# Fitting a nanobody to a Streptomyces methyltransferase

How does a binder grip a surface where acidic and basic side chains mingle with hydrophobic ones and exposed backbone? Every polar group it covers gives up water and needs something in return. That is the problem at this site on a methyltransferase FkbM domain-containing protein from Streptomyces. All structures and outcomes here are a model's predictions, plausible but untested by experiment.

Target: MTTLPRRLHRALHSLGIDVVRHRPGGHALVRLLARYEIDLVLDVGAHRGDFAARLREAGYRGRIVSFEPLRGPRAELRHRAALDDTWSVLPYALGDRSGTATLNISGDSGPASSLRAMLPRHRAAAPRTAYTGDVIVQTRRLDELWEQVTAPGERVFVALDVQGYEAQVLDGAGQFADEICGVRIGAPLVPLFEGAELFDELLARTREGLGLTLMSMEPGFTDPRDGRLLHCGLVLLREDGPAPGEQVPAQVAAVV

Starting nanobody: QWQLVESGGGLVQAGGSLRLSCTASGFTFSKAHMGWYRQTAGNEREWVAWIFTGGVPRYADSVKGRFTISRDNAKNTVYLQMNSLKPEDTAVYYCAAIQFSPETGAKSLYWGQGTPVTVSS

This is the structural model for those sequences.
């Protein structure tokens, strides 16, 4: 129920202004990161840095480490991060093997680039994302980088937007998988990239395999031809913190 | 070129308090995580507390509620207020600093010389 007078609400709408209780999706994620005391976000598949920039805009003040193997997007990502003392950028694709691999470059400026073959349904639903080329990229396992990029006691959240390699990135965490305090993970509802794990498998992997609790689901890629949801985003966090009402970190809670 | 200099250690009776200080030079203090470790003879250094660049403190379970870490970026100084001290808190306390490379993500870890703390029963 709006707190505005009915007449004022209608006047604002006639001007194209909509007044609602402000709870945008980026602020919801940052409130969860604060509540679960996240100190470090690993931004895997960072592209041009839009996700990390939205975290900053929504009030996340912890460290960010972005991973982006494509030189073009990474150059823009580095420029955005250069004025931010707690945002680092690494040039790697993460996965279950270290070395090199061929990354397929999607059309429409690269947002669907992947280490996997794109399947016909993806191409039909988003024809502009069809592959236009490829490049050799450096791959790393997260467990080989963990001690380099973390400090003792940091609570780590992993945001995965890697177009079909989500399971492989999590496998690459190795012995440090149990130290992951939460994930944001893209989950296809139908096959979009060859060999990629789907929603049920990724949910089981994160809930049962990592011991995390599902906090939110957001719809994602939708087939414009028939409205079928093809992909969603999941946020999961480890509920090993204080019980509700016992404690909220004063410094972080006071900011919001 | 970098330097971390601890002070404030000494002998105190159980239940007492001490305040450790660490003054830093040779790096950009405001861009570093600052913290404290401690070490008893024959053991590895044990993490005690961090205060991150944004001022967020984190504590080892063994000291939560008794120790408070703070930082003063204008003085390039980090503090550890240690209350309700126990004999098992007896150790050499080391100031520590971590910076992360923007290009490689690699951490650089810097140590002070240590300041001894003895808690008598």

Numbering is sequential along each chain and follows no antibody scheme. Each design mutates the running best nanobody, and residues are the binder's unless assigned to the target.

## Design 1

Problem: In CDR1, H33 rests against target R63 and hydrogen-bonds to target E154. In CDR3, P102 pairs backbones with target V89. Does the H33->Y, P102->S variant bind more tightly than the start?

Solution: Yes, more tightly, the model predicts, and both mutations carry forward. Y33 hydrogen-bonds to both target R63 and E154, while S102 only grazes the target and T104 loses its bond to target Q148. Tyrosine's longer reach may outweigh those losses, though neither mutation is tested alone.

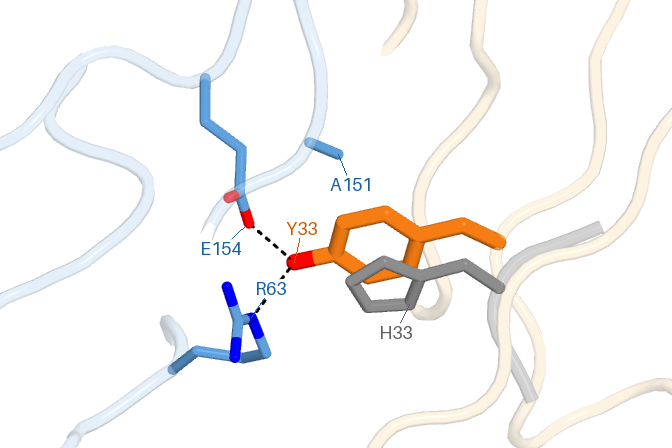
H33->Y with target R63, A151 and E154, showing the old side chain in gray, the new in orange and the target's residues in blue. Dashes in these pictures mark polar contacts in a single prediction; the text goes by what most predictions agree on, which may be fewer bonds.

## Design 2

Problem: R58 in CDR2 forms a salt bridge with target D39 and bonds to the backbone of target E37. F100 in CDR3 lies against target R63, V149 and T150. Are R58->D and F100->H harmful or helpful?

Solution: Very harmful, the prediction suggests, with no reliable placement of the binder. Aspartate probably repels the acidic patch, and histidine offers a less hydrophobic ring.

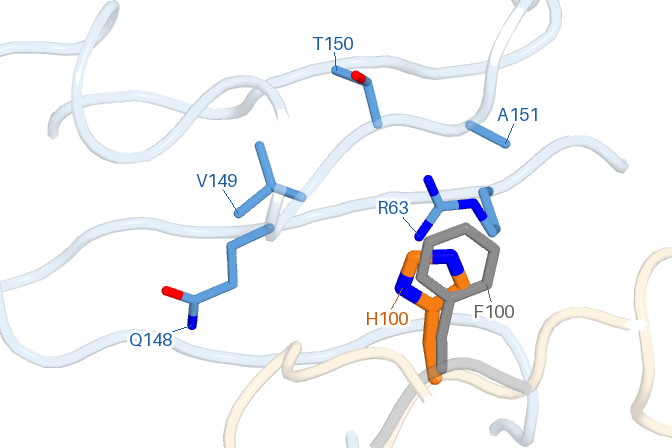
F100->H with target R63, V149 and T150.

## Design 3

Problem: Y33 bridges target R63 and E154, I98 contacts target A151, F100 covers target R63, and G105 skims the surface. Should Y33->K, I98->T, F100->Y and G105->I be avoided?

Solution: As a set, yes: predicted binding drops sharply, and no convincing complex forms. Lysine beside target R63 could be repulsive, but the causes cannot be separated.

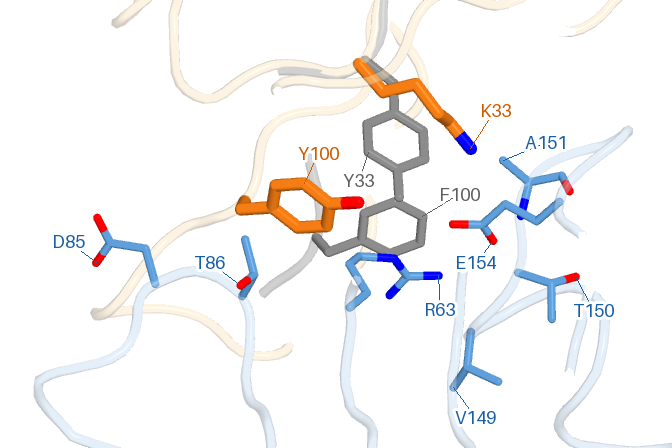
F100->Y and Y33->K, overlaid on the earlier pose, with target R63, D85 and E154.

## Design 4

Problem: V56 just brushes target D39, as S101 does target S88. Does the V56->T, S101->D variant bind more tightly than the running best?

Solution: No, about as tightly in the model, so neither is kept. Both new residues remain at the fringe, where water presumably accommodates their polarity.

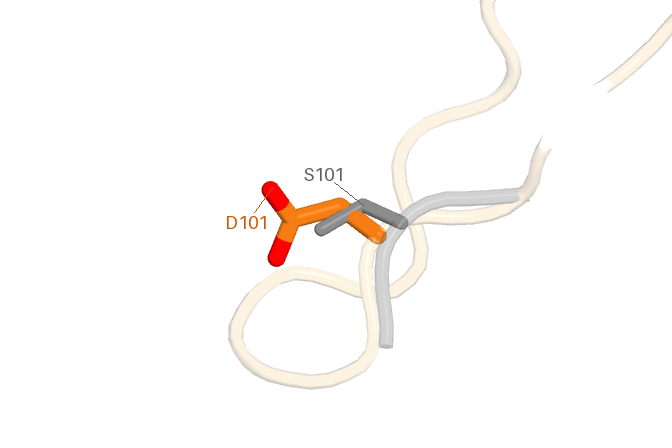
S101->D, with no target residue near enough to draw.

## Design 5

Problem: Y33 and F100 meet target R63, R58 pairs with target D39, and K107 bonds to the target backbone at E147, Q148 and T150. Are Y33->F, R58->F, F100->W and K107->Y harmful or helpful?

Solution: Severely harmful, apparently: the model cannot settle on a pose. Removing a hydroxyl and two positive charges probably costs polar bonds that these rings cannot replace.

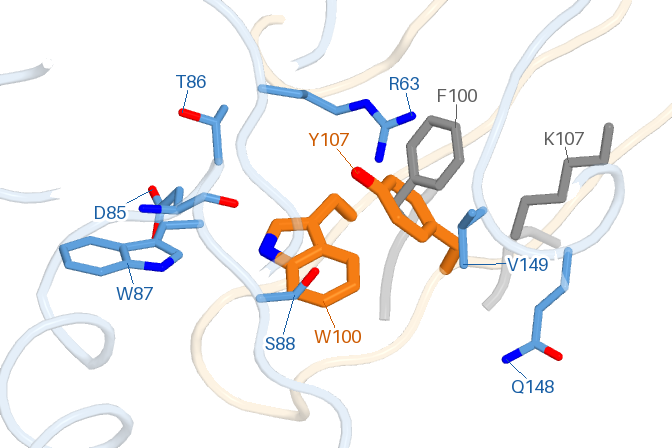
K107->Y and F100->W, overlaid on the earlier pose, with target R63, S88 and Q148.

## Design 6

Problem: F52 leans on target D39 and E154, F100 on target R63, and A106 on target Q148, whose backbone K107 holds. Should F52->K, F100->S, A106->N and K107->T be avoided?

Solution: Together, yes: computed binding falls steeply. K52 gains a salt bridge to target D39, and S100 and T107 hydrogen-bond to target R63, but the binder shifts and Y33 loses its hydrogen bonds. The new polar contacts seem a poor trade.

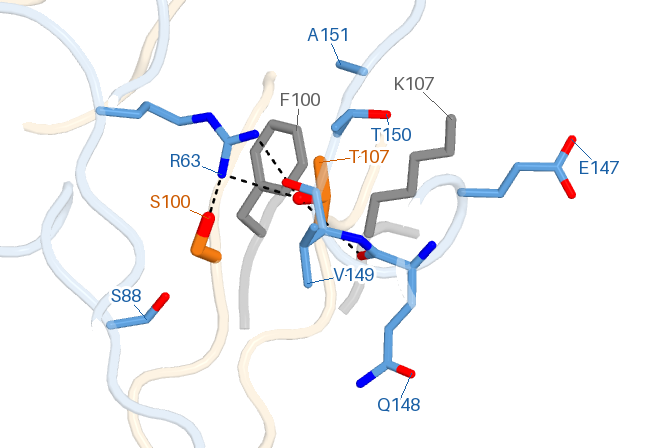
K107->T and F100->S with target R63, Q148 and V149.

## Design 7

Problem: A106 in CDR3 touches only Q148, on a target helix. Does the A106->F variant bind more tightly than the running best?

Solution: Yes, tighter binding is predicted, and this becomes the running best. The ring reaches target L90, L145, Q148 and V149, probably burying hydrophobic surface that alanine leaves exposed. Nearby, E103 pairs backbones with target V89, T104 meets target L90, and S102 meets target D85.

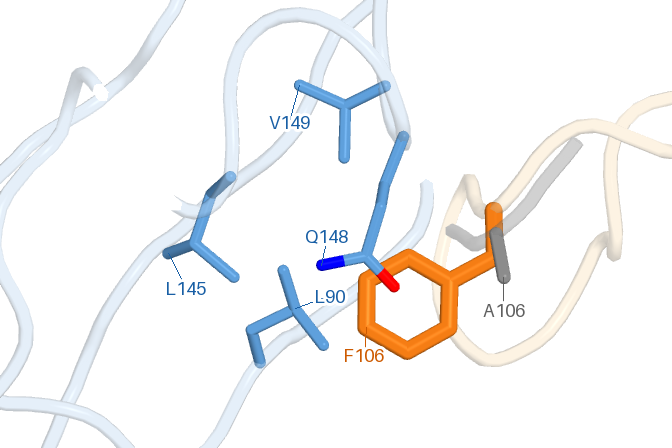
A106->F with target L90, L145, Q148 and V149.

## Design 8

Problem: F100 contacts target R63 and T150, S102 contacts target D85, and G105 and K107 hydrogen-bond to target S88 and Q148, respectively. Are F100->T, S102->H, G105->E and K107->L harmful or helpful?

Solution: Very harmful, by the model's estimate. L107 packs broadly but lacks lysine's bonds to target E147 and T150. The pose moves and E103 releases target V89, suggesting that the loop no longer sits well.

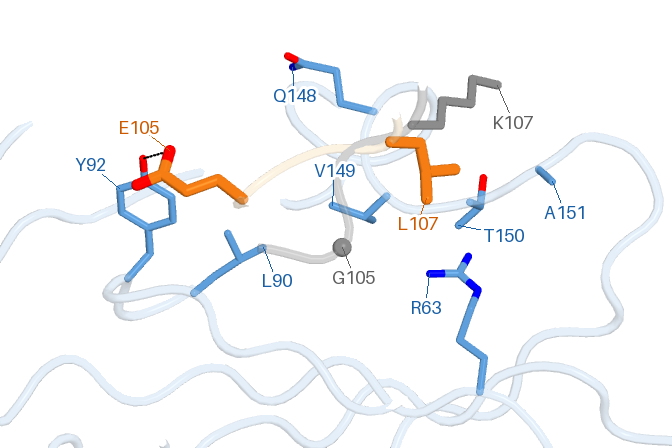
K107->L and G105->E with target R63, L90 and Q148.

## Design 9

Problem: F106 covers the target's hydrophobic patch of L90, L145 and V149. Should F106->L be avoided?

Solution: Not necessarily; it is predicted to be neutral, and phenylalanine stays. Like alanine, L106 steadily contacts only target Q148, so the contacts do not explain the tie. Hydrophobic bulk may matter more here than the ring itself.

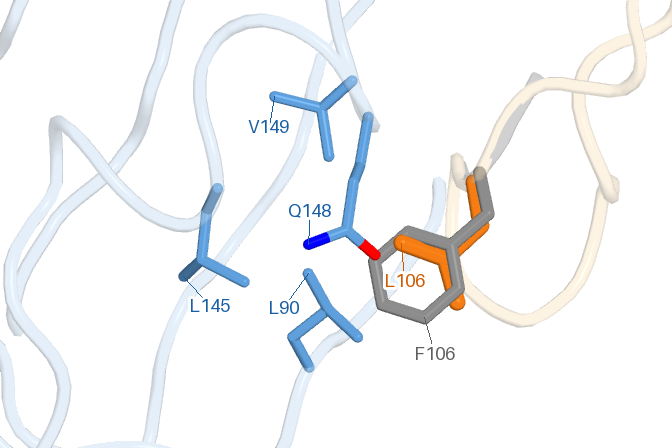
F106->L with target L90, L145, Q148 and V149.

## Design 10

Problem: K107 bonds to the target backbone at E147, Q148 and T150, where a helix ends. Does the K107->H variant bind more tightly than the running best?

Solution: No, less tightly in the model. H107 keeps those bonds, though S102 leaves target D85. Lysine's positive charge may suit the exposed carbonyls better than mostly neutral histidine does.

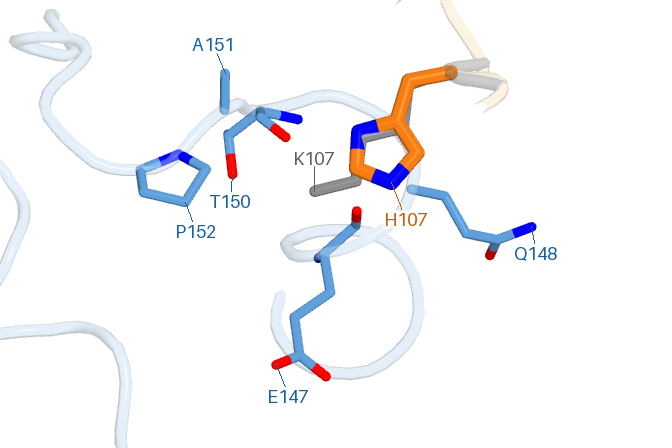
K107->H with target E147, Q148 and T150.

## Design 11

Problem: V56 and Q99 lack steady target contacts, F106 covers the hydrophobic patch, and K107 holds the helix end. Are V56->R, Q99->E, F106->A and K107->R harmful or helpful?

Solution: Harmful, the model suggests. R56 gains a salt bridge to target D39 and R107 preserves the backbone bonds, but A106 reaches only target Q148, and R58 now sits near target R155. Lost packing and like-charge repulsion could both contribute.

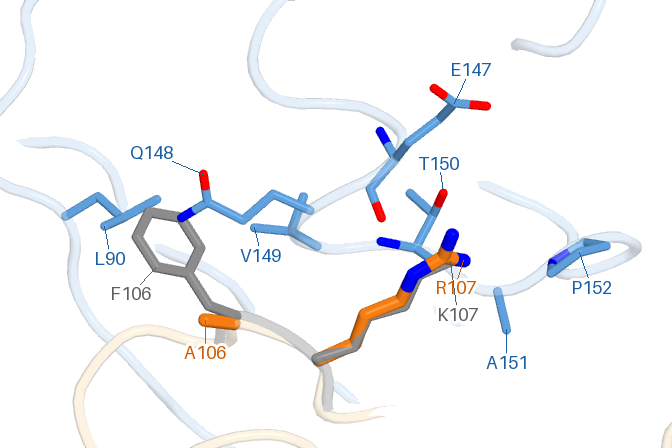
K107->R and F106->A with target L90, E147 and Q148.

## Design 12

Problem: Y33 bonds to target R63 and E154, while W50 in CDR2 nestles against target A151 and P152, bonding to the latter's backbone. Should Y33->D and W50->D be avoided?

Solution: As a pair, yes: expected binding plunges. The binder adopts a different pose, with D33 meeting target R78 and D50 target H79. Two small acids probably cannot replace rings near the target's acidic E154.

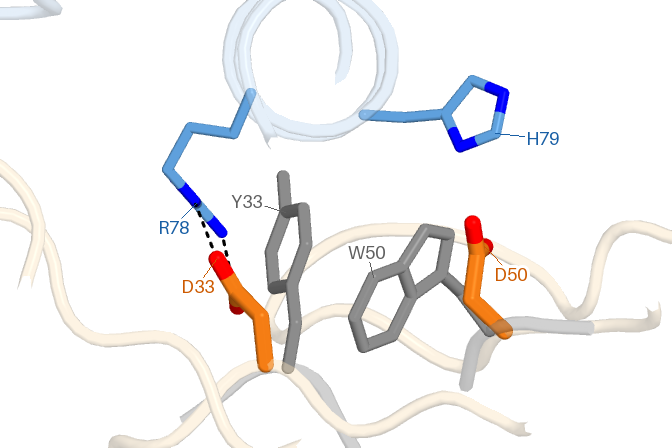
Y33->D and W50->D with target R78 and H79, the old binder overlaid on the new pose.

## Design 13

Problem: P57 in CDR2 and Q99, S108 and L109 in CDR3 make no lasting target contact. Does the P57->R, Q99->L, S108->T, L109->Q variant bind more tightly than the running best?

Solution: Yes, more tightly by prediction, and all four carry forward. None gains a steady partner, so contacts do not explain the improvement. An effect on loop shape is possible.

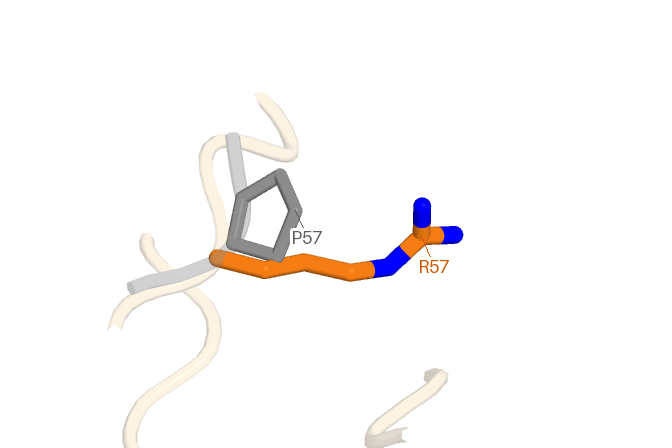
P57->R, with no target residue near enough to draw.

## Design 14

Problem: Y33 bridges target R63 and E154, G54 has no steady partner, V56 grazes target D39, and S102 touches target D85. Are Y33->H, G54->N, V56->T and S102->R harmful or helpful?

Solution: Harmful to predicted binding, apparently. R102 adds a salt bridge to target D85, but H33 retains only the bond to target E154. This fits a preference for tyrosine at 33 without proving it.

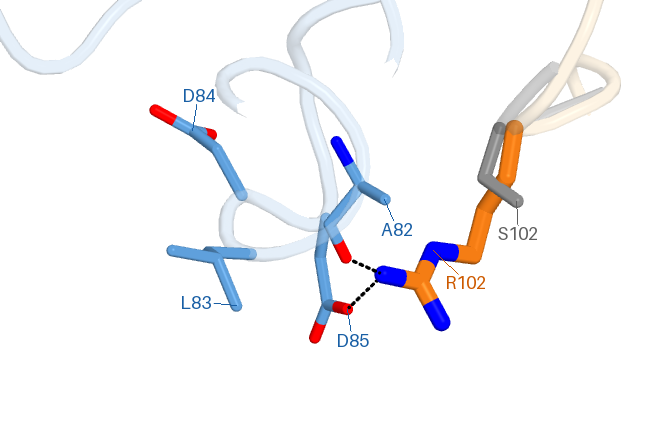
S102->R with target A82, L83, D84 and D85.

## Design 15

Problem: K31 and R58 form salt bridges with target D85 and D39, respectively, while T104 and F106 share target L90. Should K31->A, R58->V, T104->L and F106->S be avoided?

Solution: In combination, yes: modelled binding drops heavily. The pose shifts, both salt bridges vanish, and L104 and S106 scarcely reach the target. Losing charge pairing and hydrophobic cover together is the likely cost.

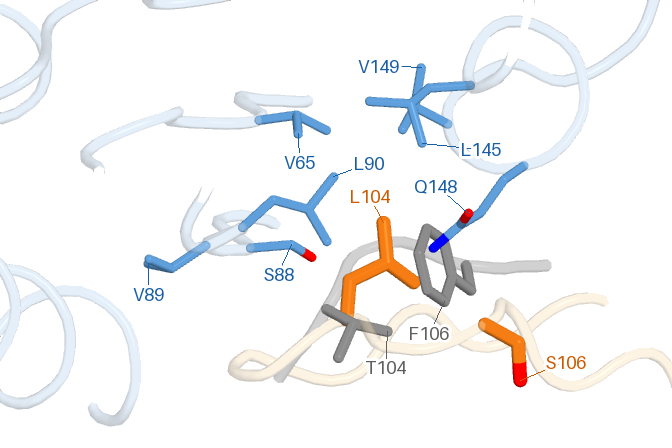
T104->L and F106->S with target V89, L90 and Q148.

## Design 16

Problem: R58 holds target E37 and D39, and T104 rests on target L90. Does the R58->A, T104->Y variant bind more tightly than the running best?

Solution: No, far less tightly, the model predicts. Y104 lies against target L90 and P91, but A58 touches only target G153. F52 also leaves target D39, and Y33 loses its bond to target R63. Arginine may anchor this side of the interface, although the new tyrosine could share the blame.

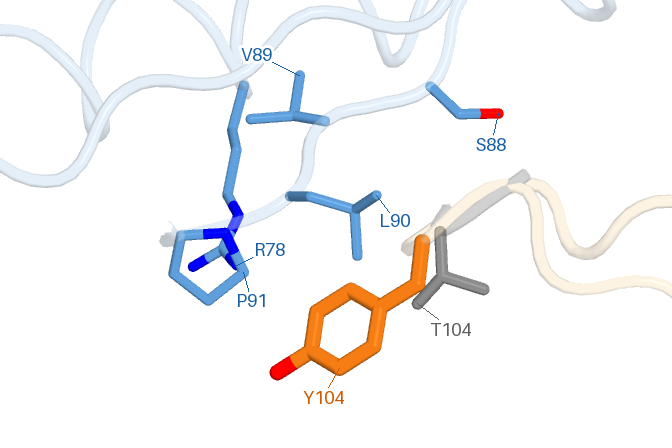
T104->Y with target V89, L90 and P91.

## Design 17

Problem: F100 presses against target R63 and T150. Is F100->E harmful or helpful?

Solution: Strongly harmful, according to the model. E100 forms a salt bridge with target R63, yet the binder shifts, pulling E103 and T104 off target V89 and L90. The charge pair probably cannot repay the cost of dehydrating a carboxylate and losing the ring's packing.

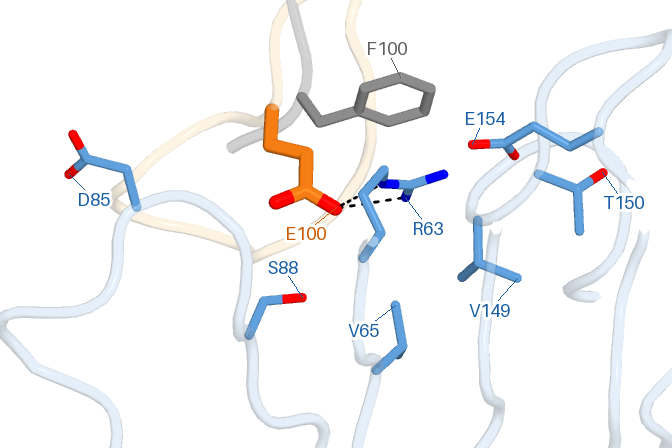
F100->E with target R63, V149 and T150.

## What this target wants

Design 13 is the overall best, predicted to bind far better than the start. It carries H33->Y, P57->R, Q99->L, P102->S, A106->F, S108->T and L109->Q.

Final nanobody: QWQLVESGGGLVQAGGSLRLSCTASGFTFSKAYMGWYRQTAGNEREWVAWIFTGGVRRYADSVKGRFTISRDNAKNTVYLQMNSLKPEDTAVYYCAAILFSSETGFKTQYWGQGTPVTVSS

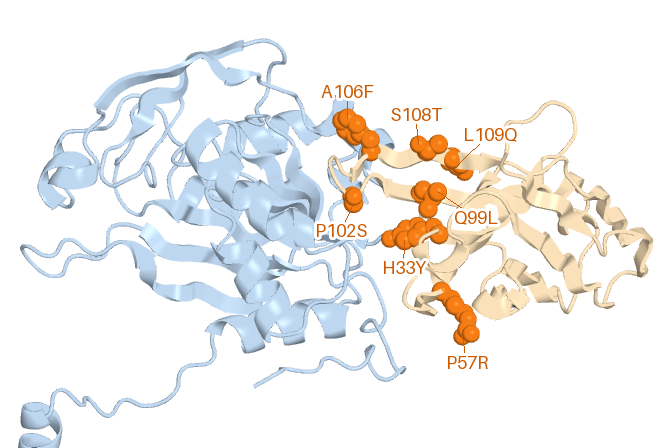
The final complex, with the target pale blue, the binder pale orange and side chains that differ from the start as orange spheres.

The predictions favor an aromatic center: Y33 bridging target R63 and E154, F100 against target R63, and W47, W50 and F52 along the target's A151 to E154 loop. They also favor a bulky hydrophobic residue at 106, phenylalanine or leucine. Positive side chains flank this center, with K31 at target D85, R58 at target D39 and K107 at the target's helix end.

The evidence is clearest at 100, 106 and 107, where mutations are tested alone. Every design that replaces R58 or F100 fares far worse, although R58 never changes on its own. The predictions argue against shrinking 106, swapping K107 for histidine, or trading the central rings for charged side chains, even when the trade creates a salt bridge.